Side-chain swaps in a nanobody against ribosomal protein uS8

The surface this nanobody covers on small ribosomal subunit protein uS8 joins a loop rich in leucine and glycine to strands bearing tyrosine, tryptophan and arginine. All structures and outcomes here come from computation, and none has been confirmed by experiment.

Target sequence: MTMTDPIADFLTRLRNANSAYHDEVTLPHSKLKANIAEILKREGYISDYRTEDARVGKSLVVQLKYGPSRERSIAGLRRVSKPGLRVYAKSTNLPRVLGGLGVAIISTSSGLLTDRQAARQGVGGEVLAYVW

Starting nanobody: QVQLQESGGGLVQPGGSLRLSCAASGFTVSNYIMSWVRQAPGEGREWVSTIMAKSNNTYYADSVKGRFTIARDNVKNTLYLLMDSLKSDDTAVYYCARYDLDVFKYDYWGQGTQVTVSS

In silico complex, binder last:
């Protein structure tokens, strides 16, 4: 796969690993991917993540999260803003995912925030993804 | 055609219980993500609870977790909200709504049923 949308690649790898009930997924590290993983951890969608040295650069390792009855903590993922078709939201009209059940990941001047965090800070930005 | 009709609201004392029903026609409830959403006077709509399509996975807002239970009866094609330990803050019009994942919006709403929690 070309590197035209590294975020879409990351979300696809998460979706596939989650569907297969894998414990972990490993992919090339980037600061953006690590920042997304931090939001996913804080919002309860993954159990943990870590950075490991690789032969070239670094790897991001994401530990997936499942409930006691094998329910997936991630029910779904959607890439929103894409190269060639960017999607932005103002602080007064931030997206709600499933009425508030899920989160939107917003790229702002203050870094990556959830829709709720962006609303509290009064900032808008590029809508990267929905998670629920 | 798609229709949703809520019932079961009423006046109840704090600590009381109610069961709301949402009769659905024109579609199969278990094939869709279904939610309860409430609106108190002078306020915006507040998401309360969701049940996922096909599965029994259920989700609740923090304000109602442990007190409310969403359920569906696939034979009657009906969604329920079982409300226990009601508080005055639960006073609102309660709506049943169907979610469209393609556009990430609710596409059909019921008329609402009033729940009033007052001593």
């Amino acid at each position: 796969m070309t590197m035209t949308d590294p975020i879409a690649d990351f979300l696809t790898r998460l979706r596939n690993a989650n569907s297969a009930y894998h414990d972990e997924v490993t992919l090339p590290h980037s600061k953006l991917k690590a920042n997304i993983a931090e939001i996913l951890k804080r919002e309860g969608y993954i159990s943990d993540y870590r950075t490991e040295d690789a032969r070239v650069g670094k790897s991001l390792v994401v530990q997936l999260k499942y409930g006691p009855s094998r329910e997936r903590s991630i029910a779904g993922l959607r890439r929103v803003s894409k190269p060639g078709l960017r999607v932005y939201a103002k602080s007064t009209n931030l997206p709600r995912v499933l009425g508030g059940l899920g989160v939107a990941i917003i790229s702002t001047s203050s870094g990556l925030l959830t829709d709720r965090q962006a609303a509290r800070q009064g900032v808008g930005g590029e809508v990267l993804a929905y998670v629920w | 055609q798609v229709q949703l009709q809520e019932s079961g609201g009423g006046l109840v004392q704090p600590g009381g219980s109610l069961r709301l029903s949402c009769a659905a026609s024109g579609f199969t409830v278990s094939n869709y993500i279904m939610s309860w959403v409430r609106q108190a006077p002078g306020e915006g709509r507040e998401w309360v609870s969701t049940i996922m399509a096909k599965s029994n996975n259920t989700y609740y807002a923090d304000s109602v977790k442990g007190r409310f239970t969403i359920a569906r009866d696939n034979v009657k094609n009906t969604l329920y909200l079982l409300m226990d330990s009601l508080k005055s803050d639960d006073t609102a019009v309660y709506y049943c709504a169907r979610y469209d994942l393609d556009v990430f919006k609710y596409d059909y709403w019921g008329q609402g049923t009033q729940v009033t929690v007052s001593s």

Numbering is sequential along each chain and follows no antibody scheme. Each mutant is made from, and compared with, the baseline, meaning the best design so far.

1. Do I33V and K105R together bring about stronger binding than the starting design's? No, predicted binding weakens, and both are dropped. In the binder, Ile33 of CDR1 rests against target Leu98, while Lys105 of CDR3 has no steady partner. The mutant cannot be placed reliably, and the two effects cannot be separated here.

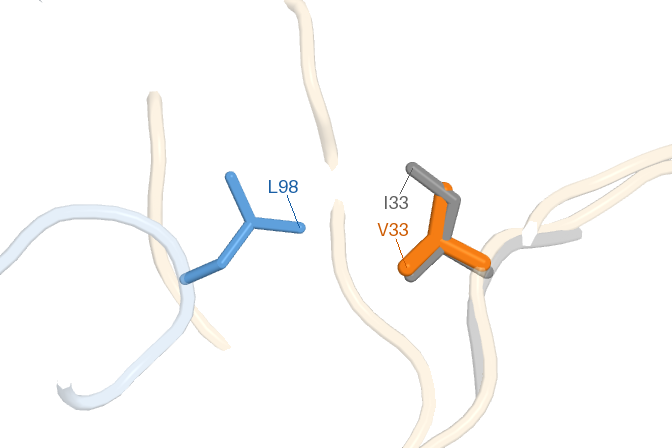
I33V beside target Leu98, with the old side chain gray, the new one orange and the target blue. Throughout, dashed lines are the polar contacts of just the one model drawn; the text follows the consensus of the predictions, so the two can differ.

2. Is the pair Y59L and Y99M expected to enhance or reduce affinity? It is expected to reduce it sharply, so the baseline stands. Binder Tyr59 in CDR2 lies against target Leu101, and binder Tyr99 in CDR3 touches target Leu98 and hydrogen-bonds to its backbone. The mutant has no dependable pose, and losing either ring could be responsible.

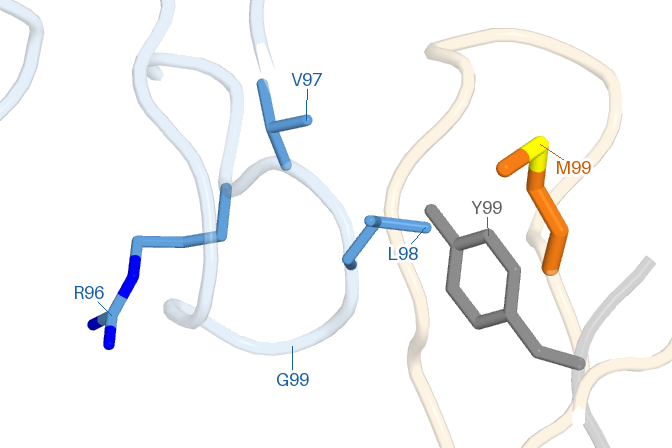
Y99M with target Arg96, Val97, Leu98 and Gly99.

3. What happens to binding when the nanobody carries Y99S? It is predicted to deteriorate badly, and the swap is discarded. Serine keeps a hydroxyl but is probably too short to cover target Leu98 as the ring does, although no trustworthy pose confirms this.

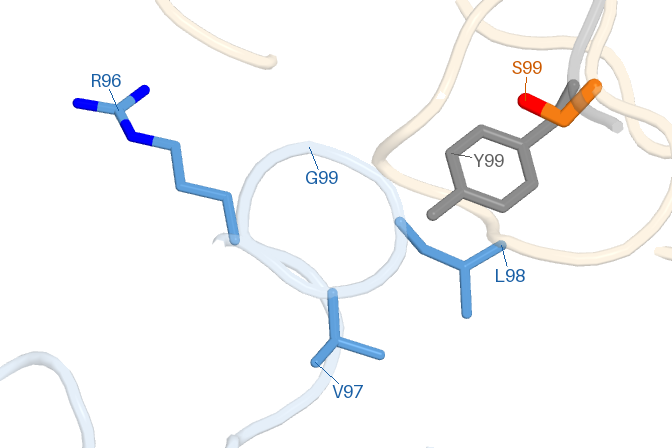
Y99S laid onto the earlier design's pose, with target Arg96 to Gly99.

4. What does Y99F do to affinity for the target? It raises predicted affinity, and this mutant becomes the baseline. Binder Phe99 stays against target Leu98 but gives up the hydrogen bond. Binder Tyr106 now touches that leucine and bonds to its backbone, which suggests that position 99 needs to supply only the ring.

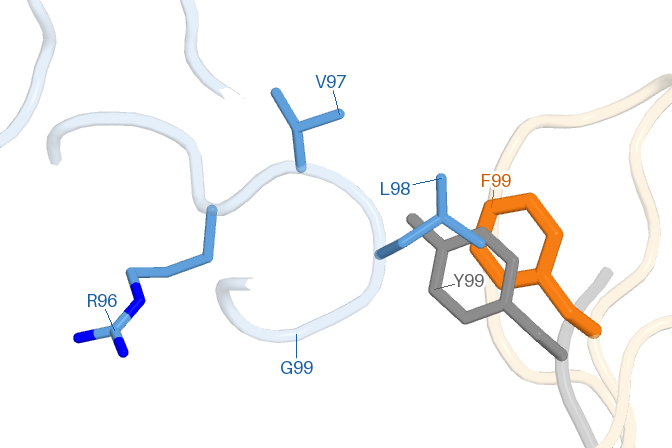
Y99F with target Arg96, Val97, Leu98 and Gly99.

5. Does Y59L alone give stronger binding than the baseline's? No, modelled binding weakens greatly, so tyrosine stays. Its ring meets target Leu101, whereas the mutant finds no convincing placement. Leucine is also hydrophobic, so the ring's reach or flat shape probably matters.

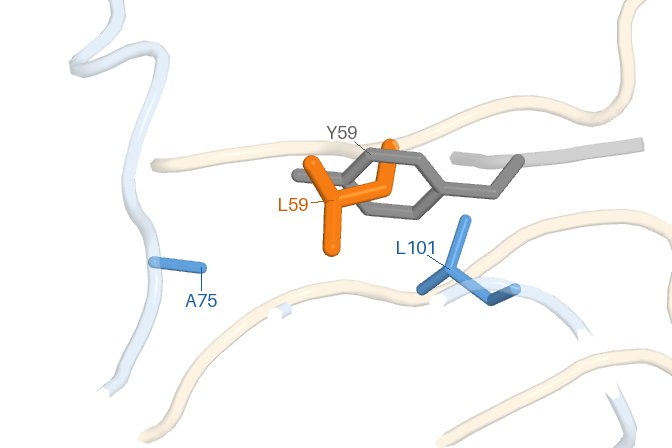
Y59L with target Ala75 and Leu101.

6. Should T50V enhance or reduce affinity? It is expected to enhance it, and the swap is carried forward. In CDR2, Thr50 touches target Leu101, while Val50 reaches Leu98 too. A methyl in place of a hydroxyl plausibly suits these nonpolar neighbours. Elsewhere, binder Trp47 trades target Gly100 for Leu98, binder Met52 meets target Trp132, and binder Asn57 hydrogen-bonds to the backbone of target Arg72. Binder Tyr106 loses its hydrogen bond.

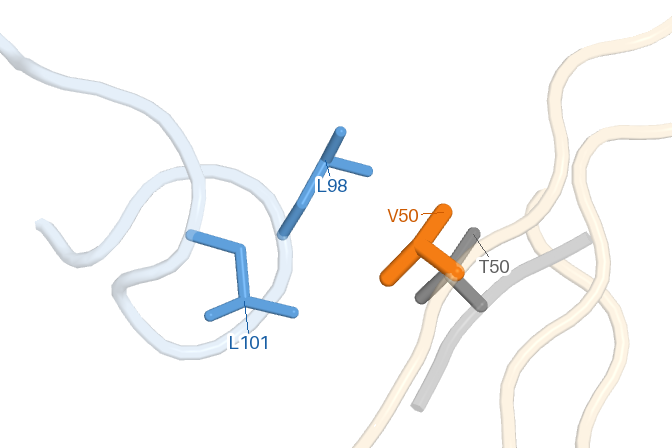
T50V with target Leu98 and Leu101.

7. How does binding respond to F104W? It is predicted to deteriorate severely, leaving the baseline unchanged. Phe104 in CDR3 nestles among target Arg78, Val97, Tyr130 and Trp132. Tryptophan may be too bulky for that space, though the mutant's structure is too uncertain to show it.

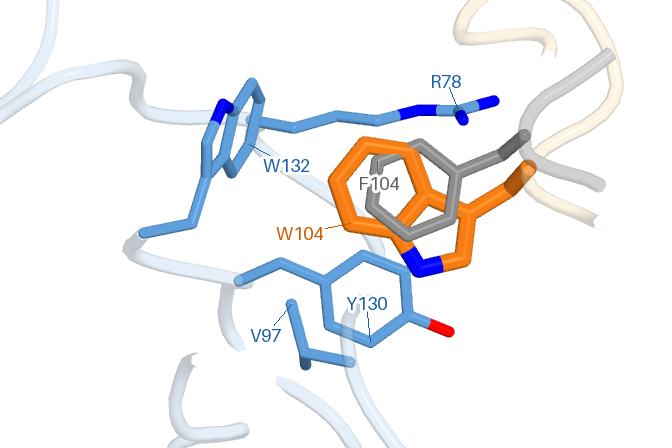
F104W with target Arg78, Val97, Tyr130 and Trp132.

8. What does the reversal F99Y do to affinity? It lowers computed affinity a great deal, so binder Phe99 remains. Tyrosine still touches target Leu98 and regains the bond to its backbone, so the contacts alone do not explain the loss. Perhaps the bond fails to repay the cost of taking the hydroxyl out of water.

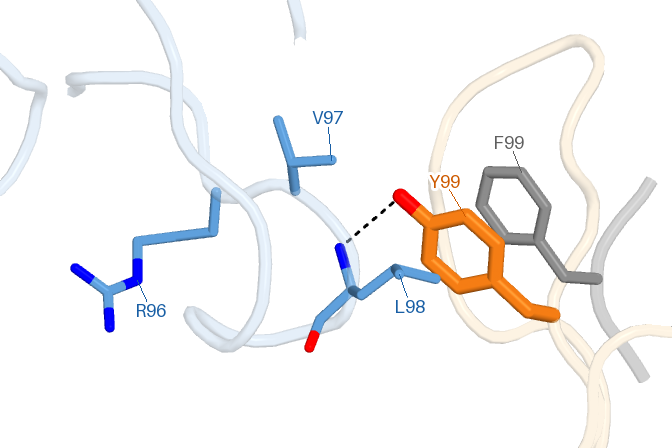
F99Y with target Arg96, Val97 and Leu98.

9. Does V50D strengthen binding over the baseline? No, predicted binding is far weaker, and the swap is set aside. Binder Val50 sits against target Leu98 and Leu101. The mutant yields no reliable pose, but aspartate would presumably bury a charge beside side chains that cannot offset it.

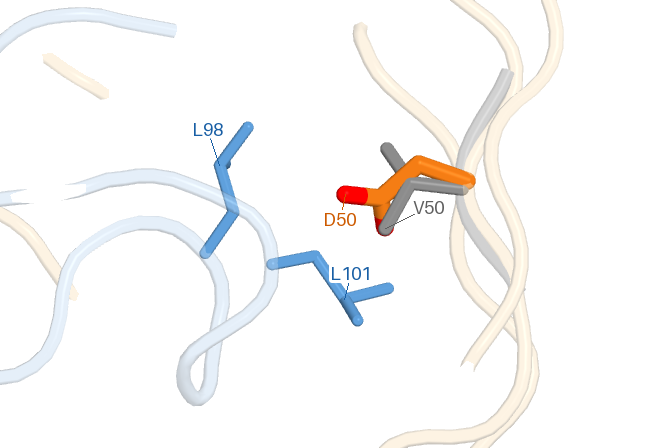
V50D laid onto the earlier design's pose, with target Leu98 and Leu101.

10. Is M52V expected to enhance or reduce affinity? It is expected to enhance it, giving a new baseline. Met52 in CDR2 touches target Ala75 and Trp132. Valine keeps only Ala75, which binder Asn57 now meets as well. A shorter, less flexible side chain may let CDR2 settle more closely on this strand.

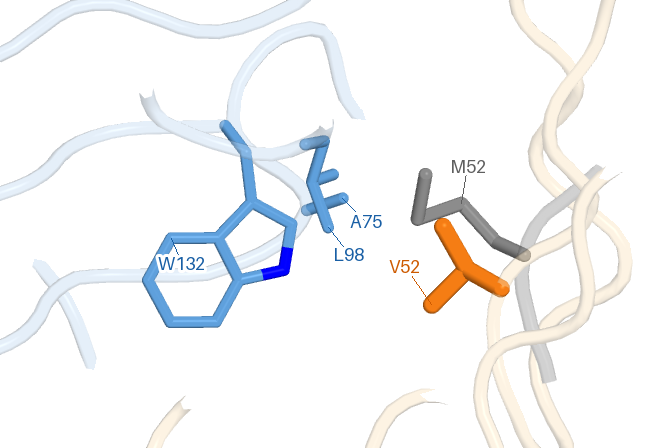
M52V with target Ala75, Leu98 and Trp132.

11. What happens to binding with the reversal V50T? It is predicted to fall steeply, and valine is retained. Binder Val50 leans on target Leu98 and Leu101, while the mutant's placement is uncertain. Since threonine and valine have nearly the same shape, polarity is the likely cause.

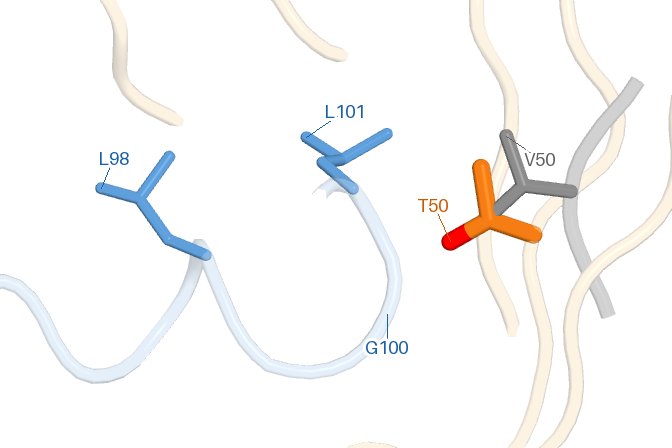
V50T with target Leu98, Gly100 and Leu101.

12. What does F104Y do to affinity? It greatly lowers modelled affinity, so the baseline holds. Binder Phe104 lies against target Val97, Tyr130 and Trp132, and the mutant gives no credible complex. Taken with the tryptophan result, this suggests a snug site that tolerates little extra bulk or polarity.

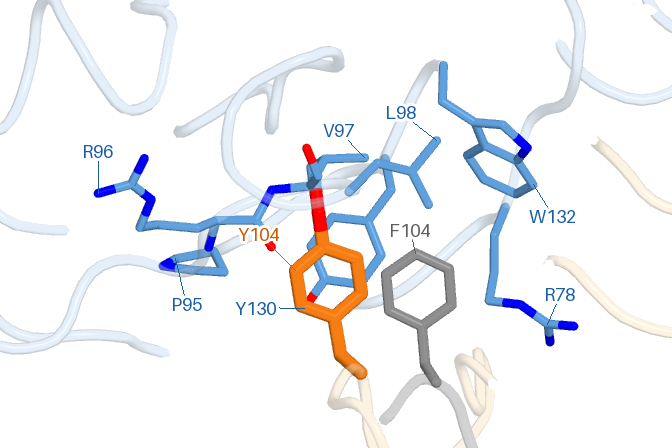
F104Y among target residues including Arg78, Val97, Tyr130 and Trp132.

13. Does I33V by itself bring about stronger binding? No, predicted binding weakens, and isoleucine stays. In this baseline binder Ile33 contacts target Leu98 and Trp132, whereas valine only grazes Leu98. Isoleucine's extra carbon appears to provide the reach.

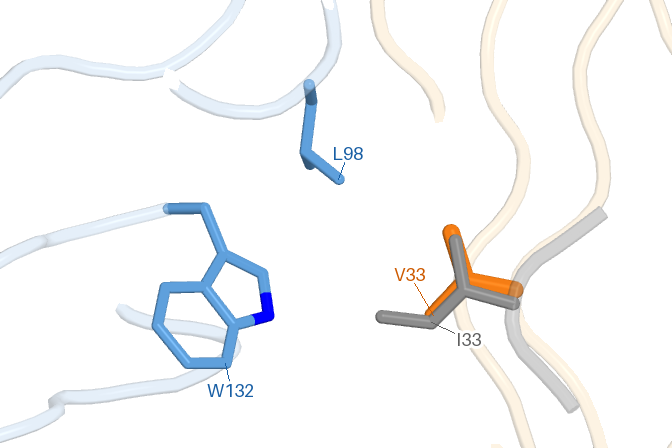
I33V with target Leu98 and Trp132.

14. Should F99I enhance or reduce affinity? A large reduction is expected, and the swap is dropped. Binder Phe99 covers target Leu98, but the isoleucine mutant cannot be positioned with confidence. Hydrophobicity alone seems insufficient here without a broad aromatic face.

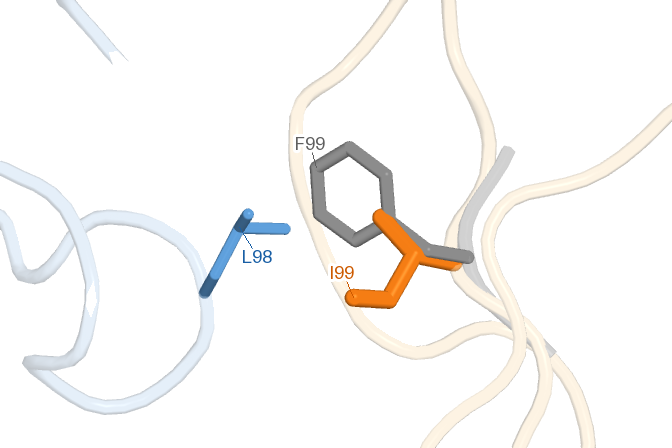
F99I laid onto the earlier design's pose, with target Leu98.

15. What happens to binding when the nanobody carries both V50F and Y59F? It is predicted to improve, and both swaps enter the baseline. Binder Phe50 keeps target Leu98 and Leu101 and adds Ala75 and Trp132. Binder Tyr59 touches target Leu101 and Trp132 and bonds to the latter's backbone, whereas Phe59 rests on Ala75 instead. Binder Val52 and Asn57 lose touch with target Ala75, and target Leu98 exchanges binder Ile33 for Tyr106. The ring at position 50 may bridge the target's loop and strands, but neither swap can be credited alone.

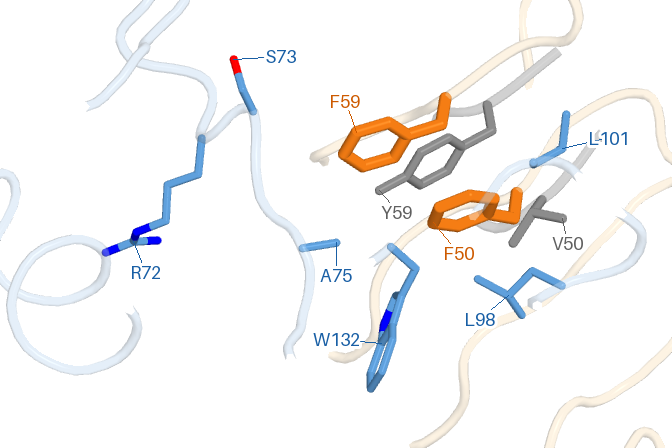
V50F and Y59F with target Arg72, Ser73, Ala75, Leu98, Leu101 and Trp132.

16. What does Y106M do to affinity? It lowers predicted affinity sharply, so tyrosine is kept. Tyr106 in CDR3 presses against target Leu98. Flexible methionine may be a poor substitute for that rigid ring, though no dependable structure shows what it does.

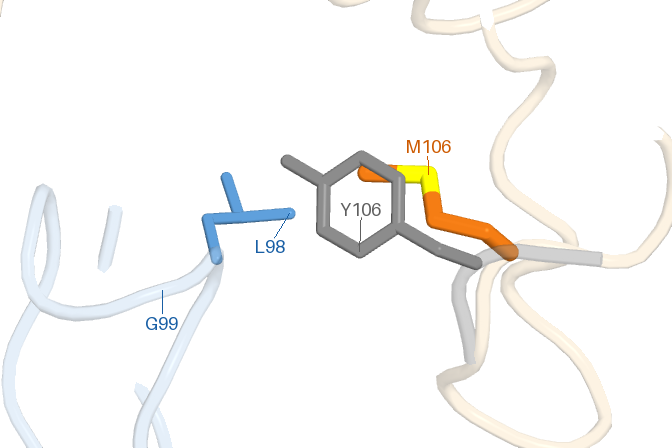
Y106M with target Leu98 and Gly99.

17. Does D102S give stronger binding than the baseline's? No, computed binding is about the same, and aspartate stays. Either side chain at this CDR3 position only brushes target Arg78, so the negative charge appears to contribute little.

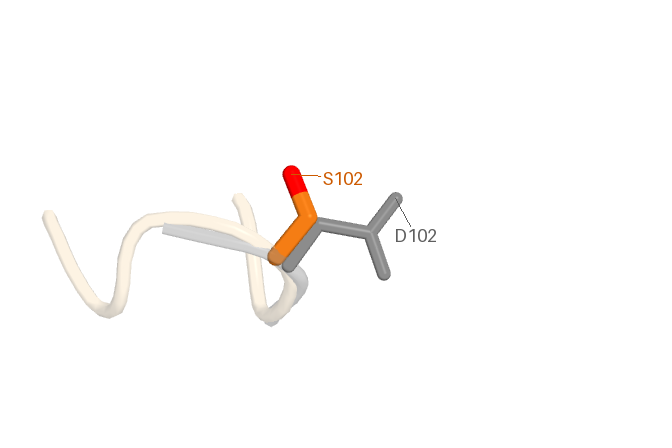
D102S, with no target residue near enough to be drawn.

The best design overall is mutant 15, which differs from the start by T50F, M52V, Y59F and Y99F. It is predicted to bind far better than the starting nanobody, and its interface is modelled with confidence.

Final nanobody: QVQLQESGGGLVQPGGSLRLSCAASGFTVSNYIMSWVRQAPGEGREWVSFIVAKSNNTFYADSVKGRFTIARDNVKNTLYLLMDSLKSDDTAVYYCARFDLDVFKYDYWGQGTQVTVSS

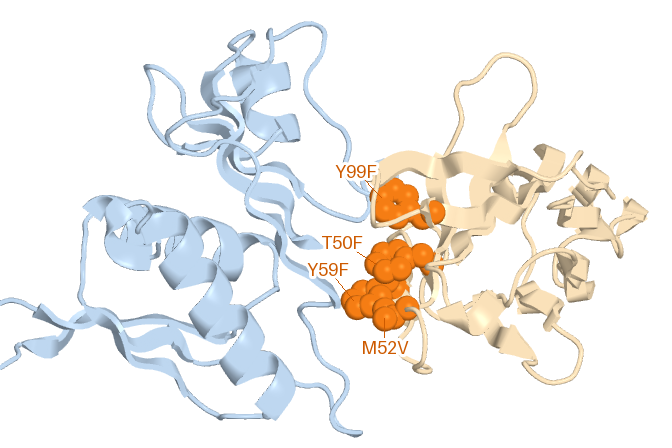
The whole final complex, with the target pale blue, the binder pale orange and the side chains that differ from the start as orange spheres.

The predictions favor a largely aromatic, nonpolar binder face. Target Leu98 is central, surrounded by the binder's framework Trp47 and by Phe50, Phe99 and Tyr106. Binder Phe50 also spans target Ala75, Leu101 and Trp132, binder Phe59 meets Ala75, and binder Phe104 fits against target Val97, Tyr130 and Trp132. The binder's own Leu101 touches target Trp132 and hydrogen-bonds through its backbone to target Arg78, while binder Asn57 bonds to the backbone of target Arg72.

Among the binder side chains tried, the predictions prefer phenylalanine at 99 and 104, a nonpolar residue at 50, and aromatic rings at 59 and 106. Valine is favored over methionine at 52 and isoleucine over valine at 33, though both comparisons precede the double swap at 50 and 59. Position 102 accepts aspartate or serine. The changes to avoid are charge or a hydroxyl at 50, a larger ring at 104, a hydroxyl at 99 or 104, and non-aromatic replacements at 59, 99 or 106. On this surface, well-fitted nonpolar contact appears to count for more than an added hydrogen bond.